# Shaping a minibinder against a putative Nitrospira nucleotidyl transferase

Target, a putative nucleotidyl transferase from Nitrospira: MKVVPSTPPDLLVLCGGQGTRLRSVLIDRPKPLAMIGSRPFMDFVLDPFVRQGVRRAVLCTGHLGDQFESWYAEHPCEIELVFARETTPLGTAGAIRHAGMWIRGDFFIVANGDSLCGIDLPSLLAAHVERRACATVALIHADHRSDVGFVAMDARQRITRFSEKMPAQRTGFCNAGIYVFNRSAIASIPASRPYSLEADWLPTLLPLGVYGFVSQAPLYDIGTPERLSEFRSIVGSADSLREGCASNRSASCG

Starting minibinder, 65 residues: MKREPVIVAQNIDKEEGLEFLREHLPDAEWKYISENRIELYDKDGKLLAIAKIKGDKANLEIFLN

Computed backbone of the complex, before any changes:
């Protein structure tokens, strides 16, 4: 029986992608490096995991991936960073397989590089272990939401189906972009062709046990120019409140 | 034709980094270019990895065959 480790597993962040919806406004940089004030969005993605004890993140990069390396060479992260460069399109699961040699332990965490959810990491990991899951998908409630992915679950929160779109005005669960996988599951990802995490890989894992973990934490993403602008405004408002107390701002961020 | 690395590790523990290279490139020939630079080659002389050492830390670059 596997046991929840005393230190969190390694984090793998999916930072690749070509032809994104933000290309018209971010043509010279990857989406996760979009600046939010003085910090890239990637810092906000990493912060909750670092605060909860993650010590290594593997960034799966693709188009313009060298910019991640340049940024963090000049602005060191407090945890270890490994950059796994995709030289040909591998798909999101293919990127995981490519980076898998740097993942330690029995489990690993995967997060999308263009979304942020302040998940309770110890609870997510405990649920994964208690259910003996092959994979666990963090979920949020979706009310009055757009065409985000829908997840169907049975009474034990075992995922039975993934759907790409839901009509507005429906209550349901949608993918928060954070996962826990058994490291042994990486071997099931084909090496010979591009392979998508959500469209290709996750469905093949359903018979082995894929579970939902419902989170109350808000989900933010920068998937469109509107959402990027909204996130910048949210952070800008928080920074305005802190400008009168620079010493507290520095101490509280430590 | 300049090759680009497929893995770049920054500021990792030196001993762990060198162990990683030994484990994943077991047949590589190690060339100690200087006290701060190690290069790994396959049997045909093709560069497989570079380790740049600074104190107890290292930067690694690993290339496709």
């Amino acid at each position: 029986m596997k046991v929840v480790p005393s230190t969190p597993p390694d984090l793998l962040v999916l930072c690749g992608g070509q032809g994104t919806r933000l290309r018209s406004v971010l043509i010279d940089r990857p989406k996760p490096l979009a600046m939010i004030g003085s910090r890239p969005f990637m810092d906000f993605v990493l912060d909750p995991f670092v605060r909860q004890g993650v010590r290594r993140a593997v960034l799966c990069t693709g188009h313009l991936g060298d910019q991640f390396e340049s940024w963090y060479a000049e602005h060191p992260c407090e945890i270890e960073l490994v950059f796994a460069r995709e030289t040909t399109p591998l798909g999101t699961a293919g990127a995981i397989r490519h980076a898998g040699m740097w993942i330690r332990g029995d489990f690993f965490i995967v997060a999308n590089g263009d979304s942020l959810c302040g998940i309770d990491l110890p609870s997510l990991l405990a649920a994964h272990v208690e259910r003996r899951a092959c994979a666990t998908v963090a979920l949020i409630h979706a009310d009055h939401r757009s065409d985000v992915g829908f997840v169907a679950m049975d009474a034990r929160q075992r995922i039975t189906r993934f759907s790409e779109k839901m009509p507005a005005q429906r209550t349901g669960f949608c993918n928060a972009g954070i996962y826990v996988f058994n490291r042994s599951a990486i071997a099931s990802i084909p090496a010979s062709r591009p392979y998508s995490l959500e469209a290709d890989w996750l469905p093949t894992l359903l018979p082995l046990g894929v579970y939902g973990f419902v989170s109350q934490a808000p989900l933010y993403d920068i998937g469109t120019p509107e959402r990027l602008s909204e996130f910048r405004s949210i952070v800008g408002s928080a920074d305005s409140l802190r400008e009168g107390c620079a010493s507290n701002r520095s101490a509280s961020c430590g | 034709m300049k090759r680009e690395p497929v893995i770049v590790a920054q500021n990792i523990d030196k001993e762990e980094g060198l162990e990683f290279l030994r484990e994943h490139l077991p047949d590589a020939e190690w060339k100690y270019i200087s006290e701060n630079r190690i290069e790994l080659y396959d049997k045909d002389g093709k560069l497989l990895a570079i380790a740049k050492i600074k104190g107890d830390k290292a930067n690694l670059e690993i290339f496709l065959n």

The site centres on a target strand running from E80 to R85. Around it lie the target's helical residues E69, Y72, A73, H98, M101 and W102, along with its R56 and R104. The binder's first strand pairs with the target strand through backbone hydrogen bonds, and its first helix also reaches the site.

All structures and effects here come from comparing computer predictions, not from measurements. Each mutation is made on the current lead, which at first is the starting design.

## 1. V8->L

Problem: In the binder's first strand, V8 rests against target E69 and F83 and pairs with the F83 backbone. What does leucine do here?

Solution: The design is predicted to bind far more weakly and is set aside. It has no reliable placement on the target. Valine's branching favors strands, so leucine may support the pairing less well.

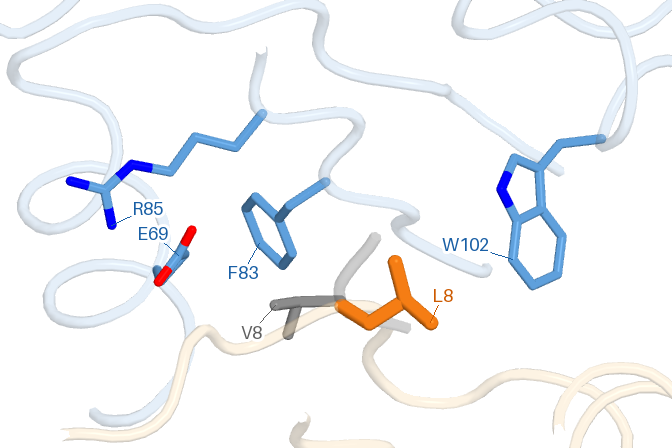
V8->L is shown with the old side chain in gray, the new one in orange, and target E69, F83, R85 and W102 in blue. Dashes in these pictures mark polar contacts in a single prediction; only those that persist from model to model count as bonds in the text.

## 2. I12->E

Problem: Further along that strand, binder I12 touches target E80 and W102. How does glutamate fare?

Solution: The modelled interface deteriorates sharply, leaving no trustworthy pose, and I12 stays. Glutamate probably gives up nonpolar contact while bringing a negative charge close to target E80.

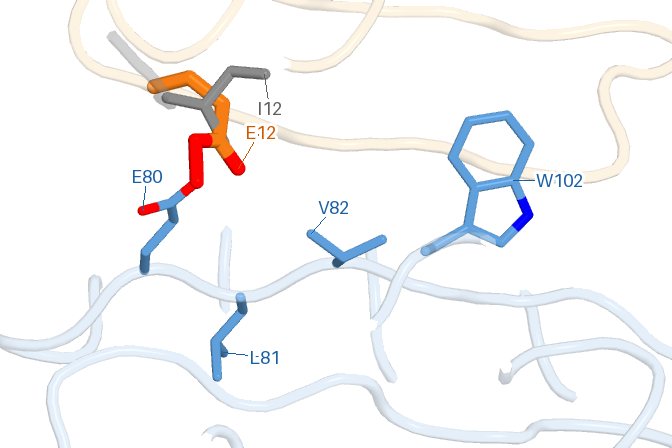
I12->E is shown beside target E80, L81, V82 and W102.

## 3. A9->I

Problem: Binder A9, also in the first strand, sets its methyl group against target W102. What follows from a larger nonpolar side chain?

Solution: Isoleucine is predicted to diminish binding and is dropped. Its contacts are uncertain, but the space beside the tryptophan may be too tight for it.

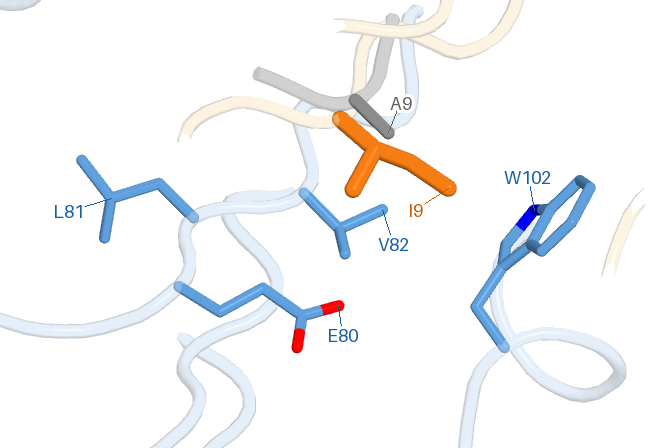
A9->I appears with target E80, L81, V82 and W102.

## 4. A9->W

Problem: What if an aromatic ring replaces binder A9 where it meets target W102?

Solution: Predicted binding is much weaker, so alanine remains. No dependable complex emerges. Aromatic rings can stack, but this one likely crowds the paired strands even more than isoleucine does.

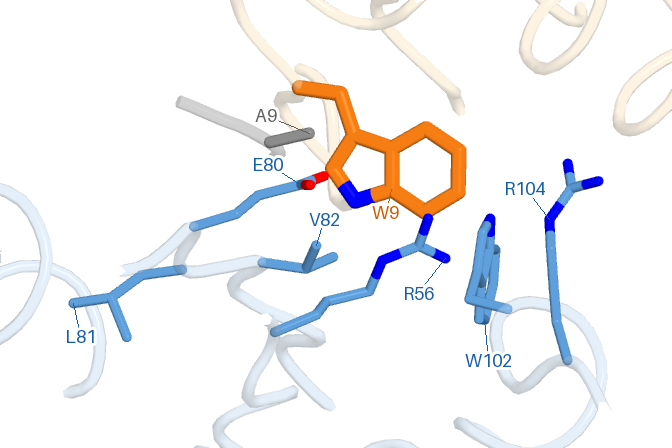
A9->W is drawn among target residues including V82, W102 and R104.

## 5. E16->I

Problem: In the binder's first helix, E16 forms salt bridges with target R56 and R104, yet lies near the like-charged target E80. What is the effect of uncharged isoleucine?

Solution: The modelled interface deteriorates, and E16 is kept. The new pose is uncertain, but the salt bridges seem to be worth more than relief from the repulsion.

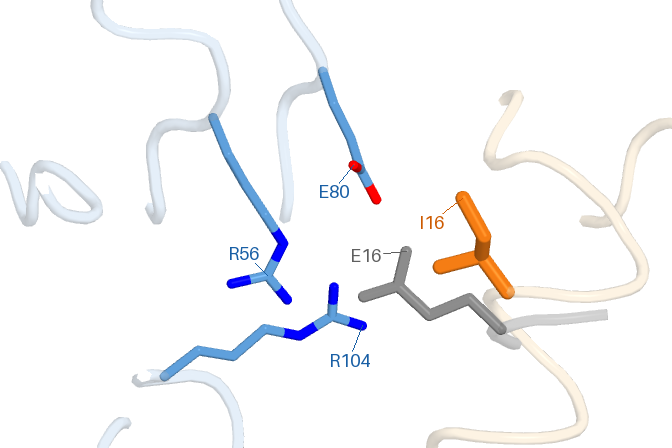
E16->I is shown with target R56, E80 and R104.

## 6. I12->N

Problem: How does neutral, polar asparagine compare with binder I12 against target E80 and W102?

Solution: This design is predicted to bind more weakly and is not carried forward. It cannot be placed with confidence. Since asparagine adds no charge, the loss of isoleucine's nonpolar bulk or strand preference probably matters in itself.

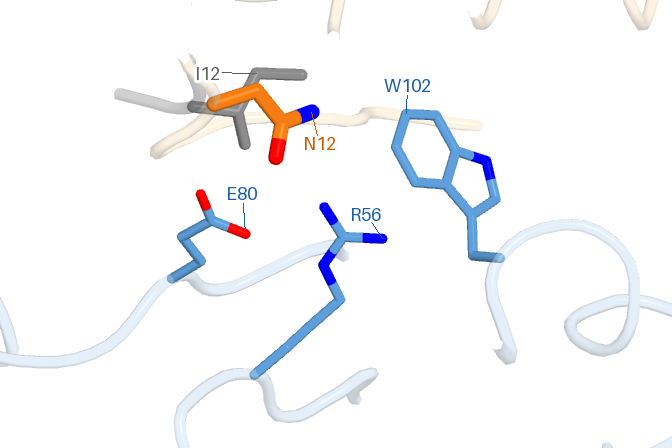
I12->N is laid onto the earlier design's pose, beside target R56, E80 and W102.

## 7. I12->K

Problem: Binder I12 contacts both the acidic E80 and the aromatic W102 of the target. What does positively charged lysine bring?

Solution: The mutation is predicted to diminish binding, leaving the current lead unchanged. The bound arrangement is unresolved, and any attraction to target E80 apparently fails to compensate for losing isoleucine.

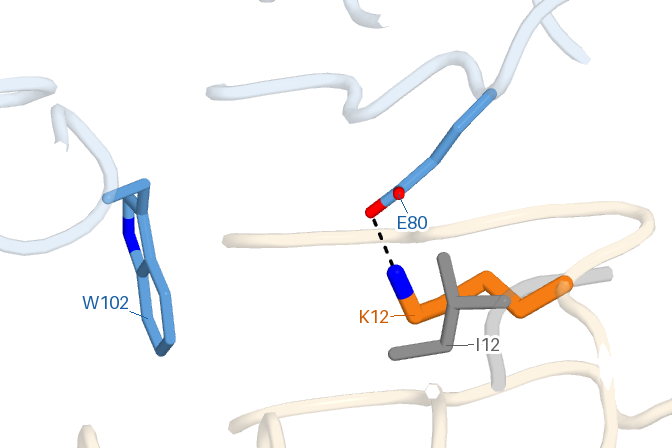
I12->K appears next to target E80 and W102.

## 8. A9->D

Problem: Aspartate is short and charged. What happens when it replaces binder A9 against target W102?

Solution: Weaker binding is predicted, and the mutation is discarded. There is no credible pose to inspect, though burying a charge against a largely nonpolar ring is likely costly.

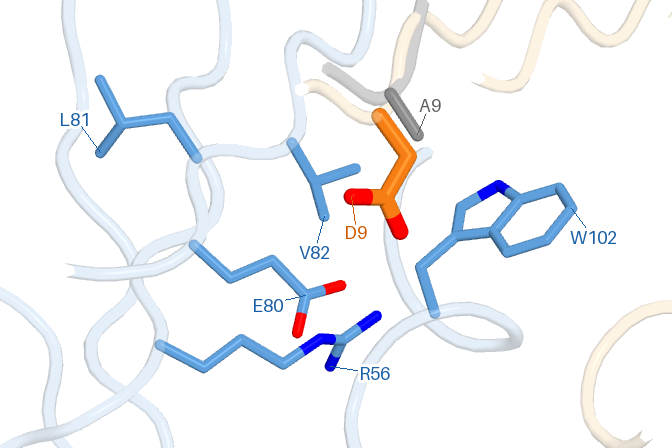
A9->D is drawn with target residues including E80, V82 and W102.

## 9. I12->R

Problem: Arginine can pair with acids and lie across aromatic rings. How does it do in place of binder I12, which touches target E80 and W102?

Solution: The modelled interface deteriorates, with no reliable docking, so the starting design is still the current lead. Together, the substitutions here suggest a preference for a nonpolar, strand-favoring residue.

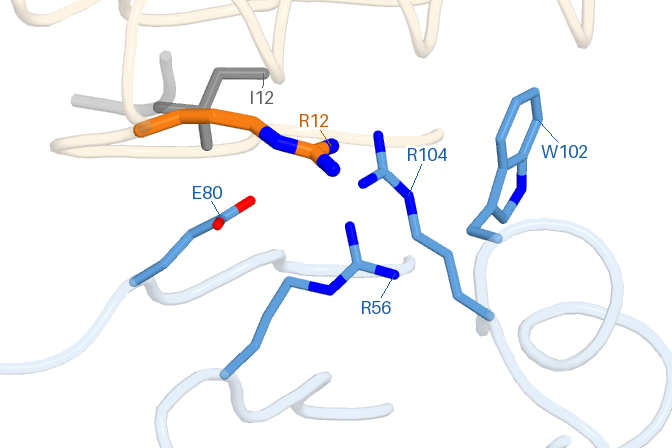
I12->R is shown among target R56, E80, W102 and R104.

## 10. Q10->L

Problem: In the first strand, binder Q10 hydrogen-bonds to the backbone of target E69, touches target F83 and pairs backbone to backbone with target L81. What does leucine change?

Solution: It is predicted to boost binding, and this design becomes the current lead. L10 keeps the L81 pairing and F83 contact while settling against target Y72 and A73. The E69 bond is lost, as is the contact of binder P5 with target R85. A better match to this nonpolar patch probably outweighs both losses.

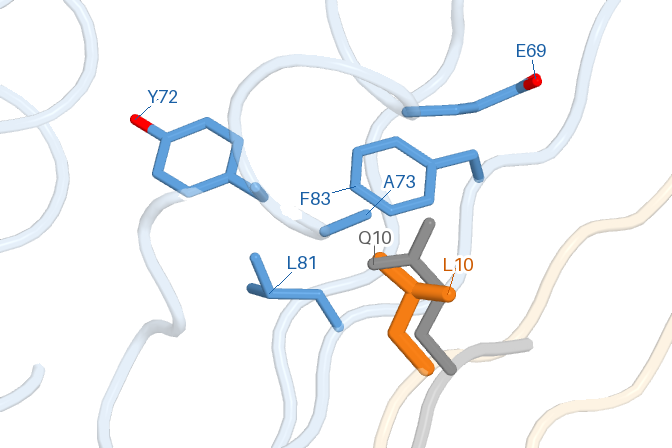
Q10->L appears with target E69, Y72, A73, L81 and F83.

## 11. K57->R

Problem: K57, in the binder's fifth strand, has no consistent contact with the target. Does exchanging one positive residue for another matter?

Solution: The design is predicted to bind more tightly, so R57 joins L10 in the current lead. It forms a salt bridge with target E80, plausibly because arginine's longer side chain and broad charged tip reach the acid more readily.

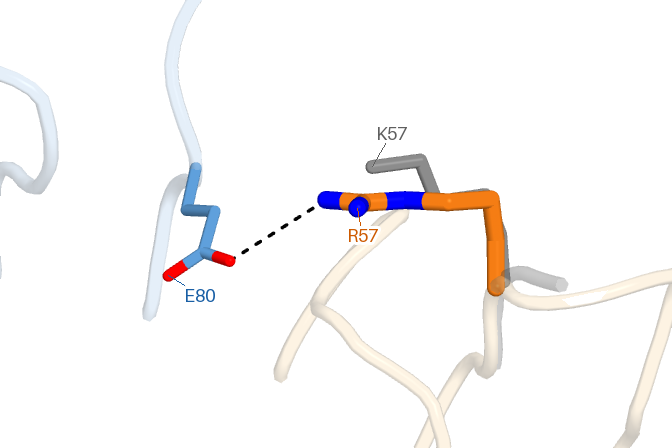
K57->R is shown with target E80.

## 12. D13->Y

Problem: Binder D13, in the first strand, hydrogen-bonds through its backbone to target E80. What comes of putting tyrosine there?

Solution: Tyrosine is predicted to diminish binding, and D13 stays. The backbone bond survives, but binder R57 loses its salt bridge to target E80. Aspartate may help position that arginine, or the tyrosine ring may displace it.

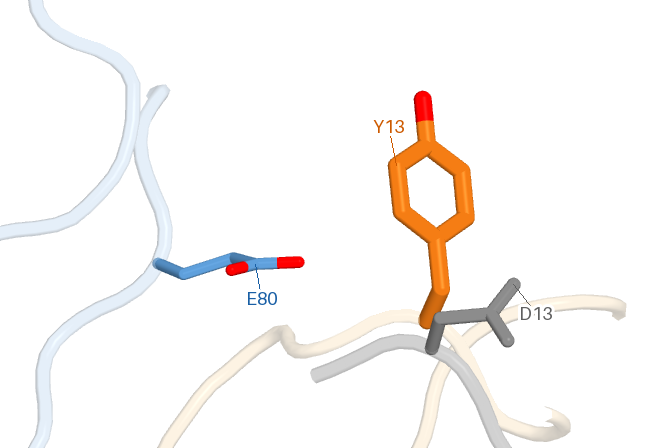
D13->Y is drawn beside target E80.

## 13. L10->P

Problem: Binder L10 lies against target Y72, A73 and F83 and pairs with the backbone of target L81. How does proline behave here?

Solution: The modelled interface deteriorates, so leucine is retained. P10 touches only target F83. Proline lacks the backbone amide hydrogen used in strand pairing, which likely explains the missing L81 bond. New contacts from binder V6 to target H98 and binder V8 to target R85 apparently do not make up the difference.

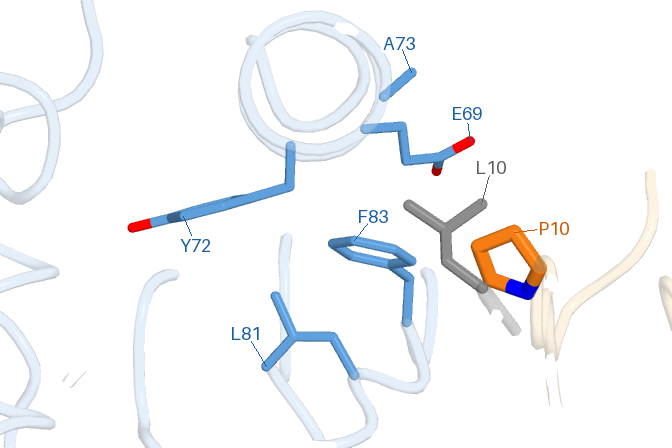
L10->P is shown among target E69, Y72, A73, L81 and F83.

## 14. I7->Y

Problem: In the first strand, binder I7 sits against target A84 and W102. What results from a larger, aromatic tyrosine?

Solution: The design is predicted to bind far more tightly and becomes the current lead. Y7 keeps both contacts, extends to target H98 and M101, and hydrogen-bonds to the side chain and backbone of H98. Binder I62 also comes to touch target W102. The tyrosine ring probably fills available space while its hydroxyl anchors it.

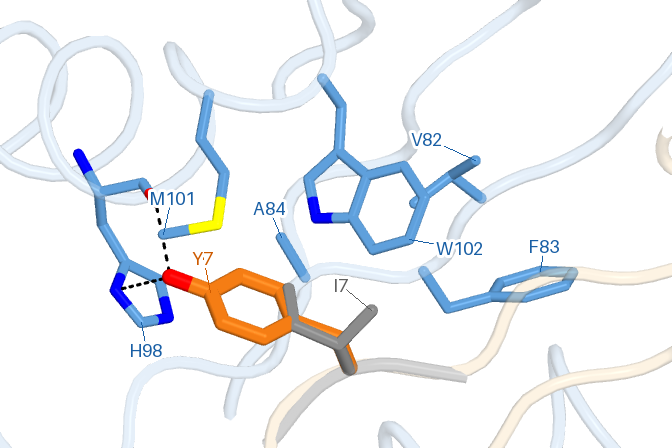
I7->Y appears with target residues including A84, H98, M101 and W102.

## 15. H24->I

Problem: H24, in the binder's first helix, leans on target M101. What difference does isoleucine make?

Solution: Predicted binding is essentially unchanged, and the current lead keeps H24. I24 only grazes the methionine, suggesting that this contact contributes little.

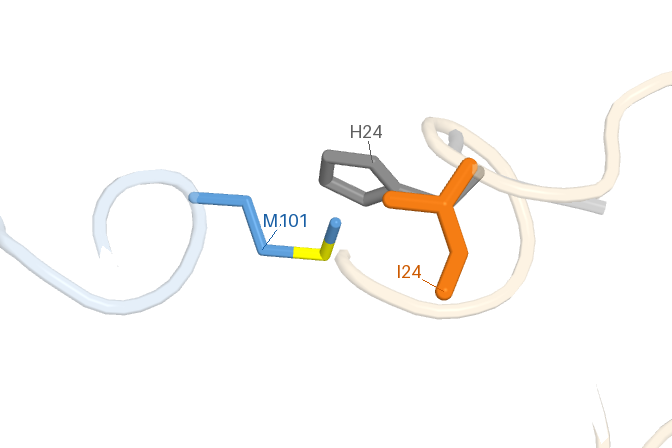
H24->I is shown next to target M101.

## The resulting design

The best design overall carries Q10->L + K57->R + I7->Y. It is predicted to bind far more tightly than the starting design, and its interface is modelled with confidence.

Final sequence: MKREPVYVALNIDKEEGLEFLREHLPDAEWKYISENRIELYDKDGKLLAIAKIKGDRANLEIFLN

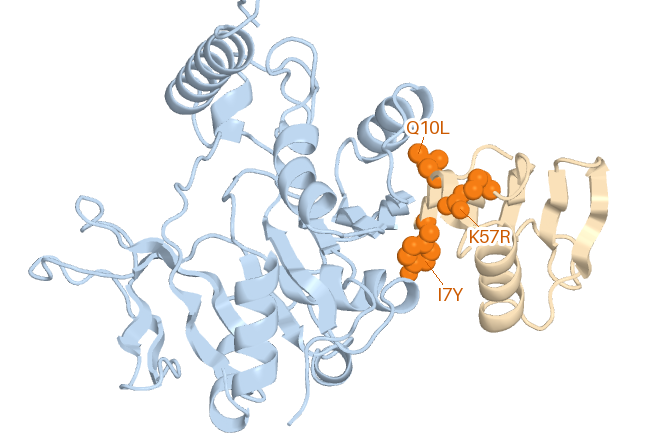
The whole final complex shows the target in pale blue and the binder in pale orange, with side chains that differ from the start as orange spheres.

## What does this target want from a binder?

The predictions favor a binder strand whose positions 6, 8 and 10 pair with the backbones of target R85, F83 and L81. Along it, they favor tyrosine at 7 to reach target H98 and M101, valine at 8, a small alanine at 9 against target W102, leucine at 10 for the nonpolar patch at target Y72, A73 and F83, and isoleucine at 12. Binder F20 and I62 add packing on target W102, though neither is tested by mutation.

Around this core, the models favor complementary charges: binder E16 facing target R56 and R104, and binder R57 facing target E80. Binder E4 also bridges to target R85 but is untested.

The predictions argue against leucine at binder position 8, bulk or negative charge at 9, proline at 10, polar or charged residues at 12, and mutations at 13 or 16 that cost a salt bridge.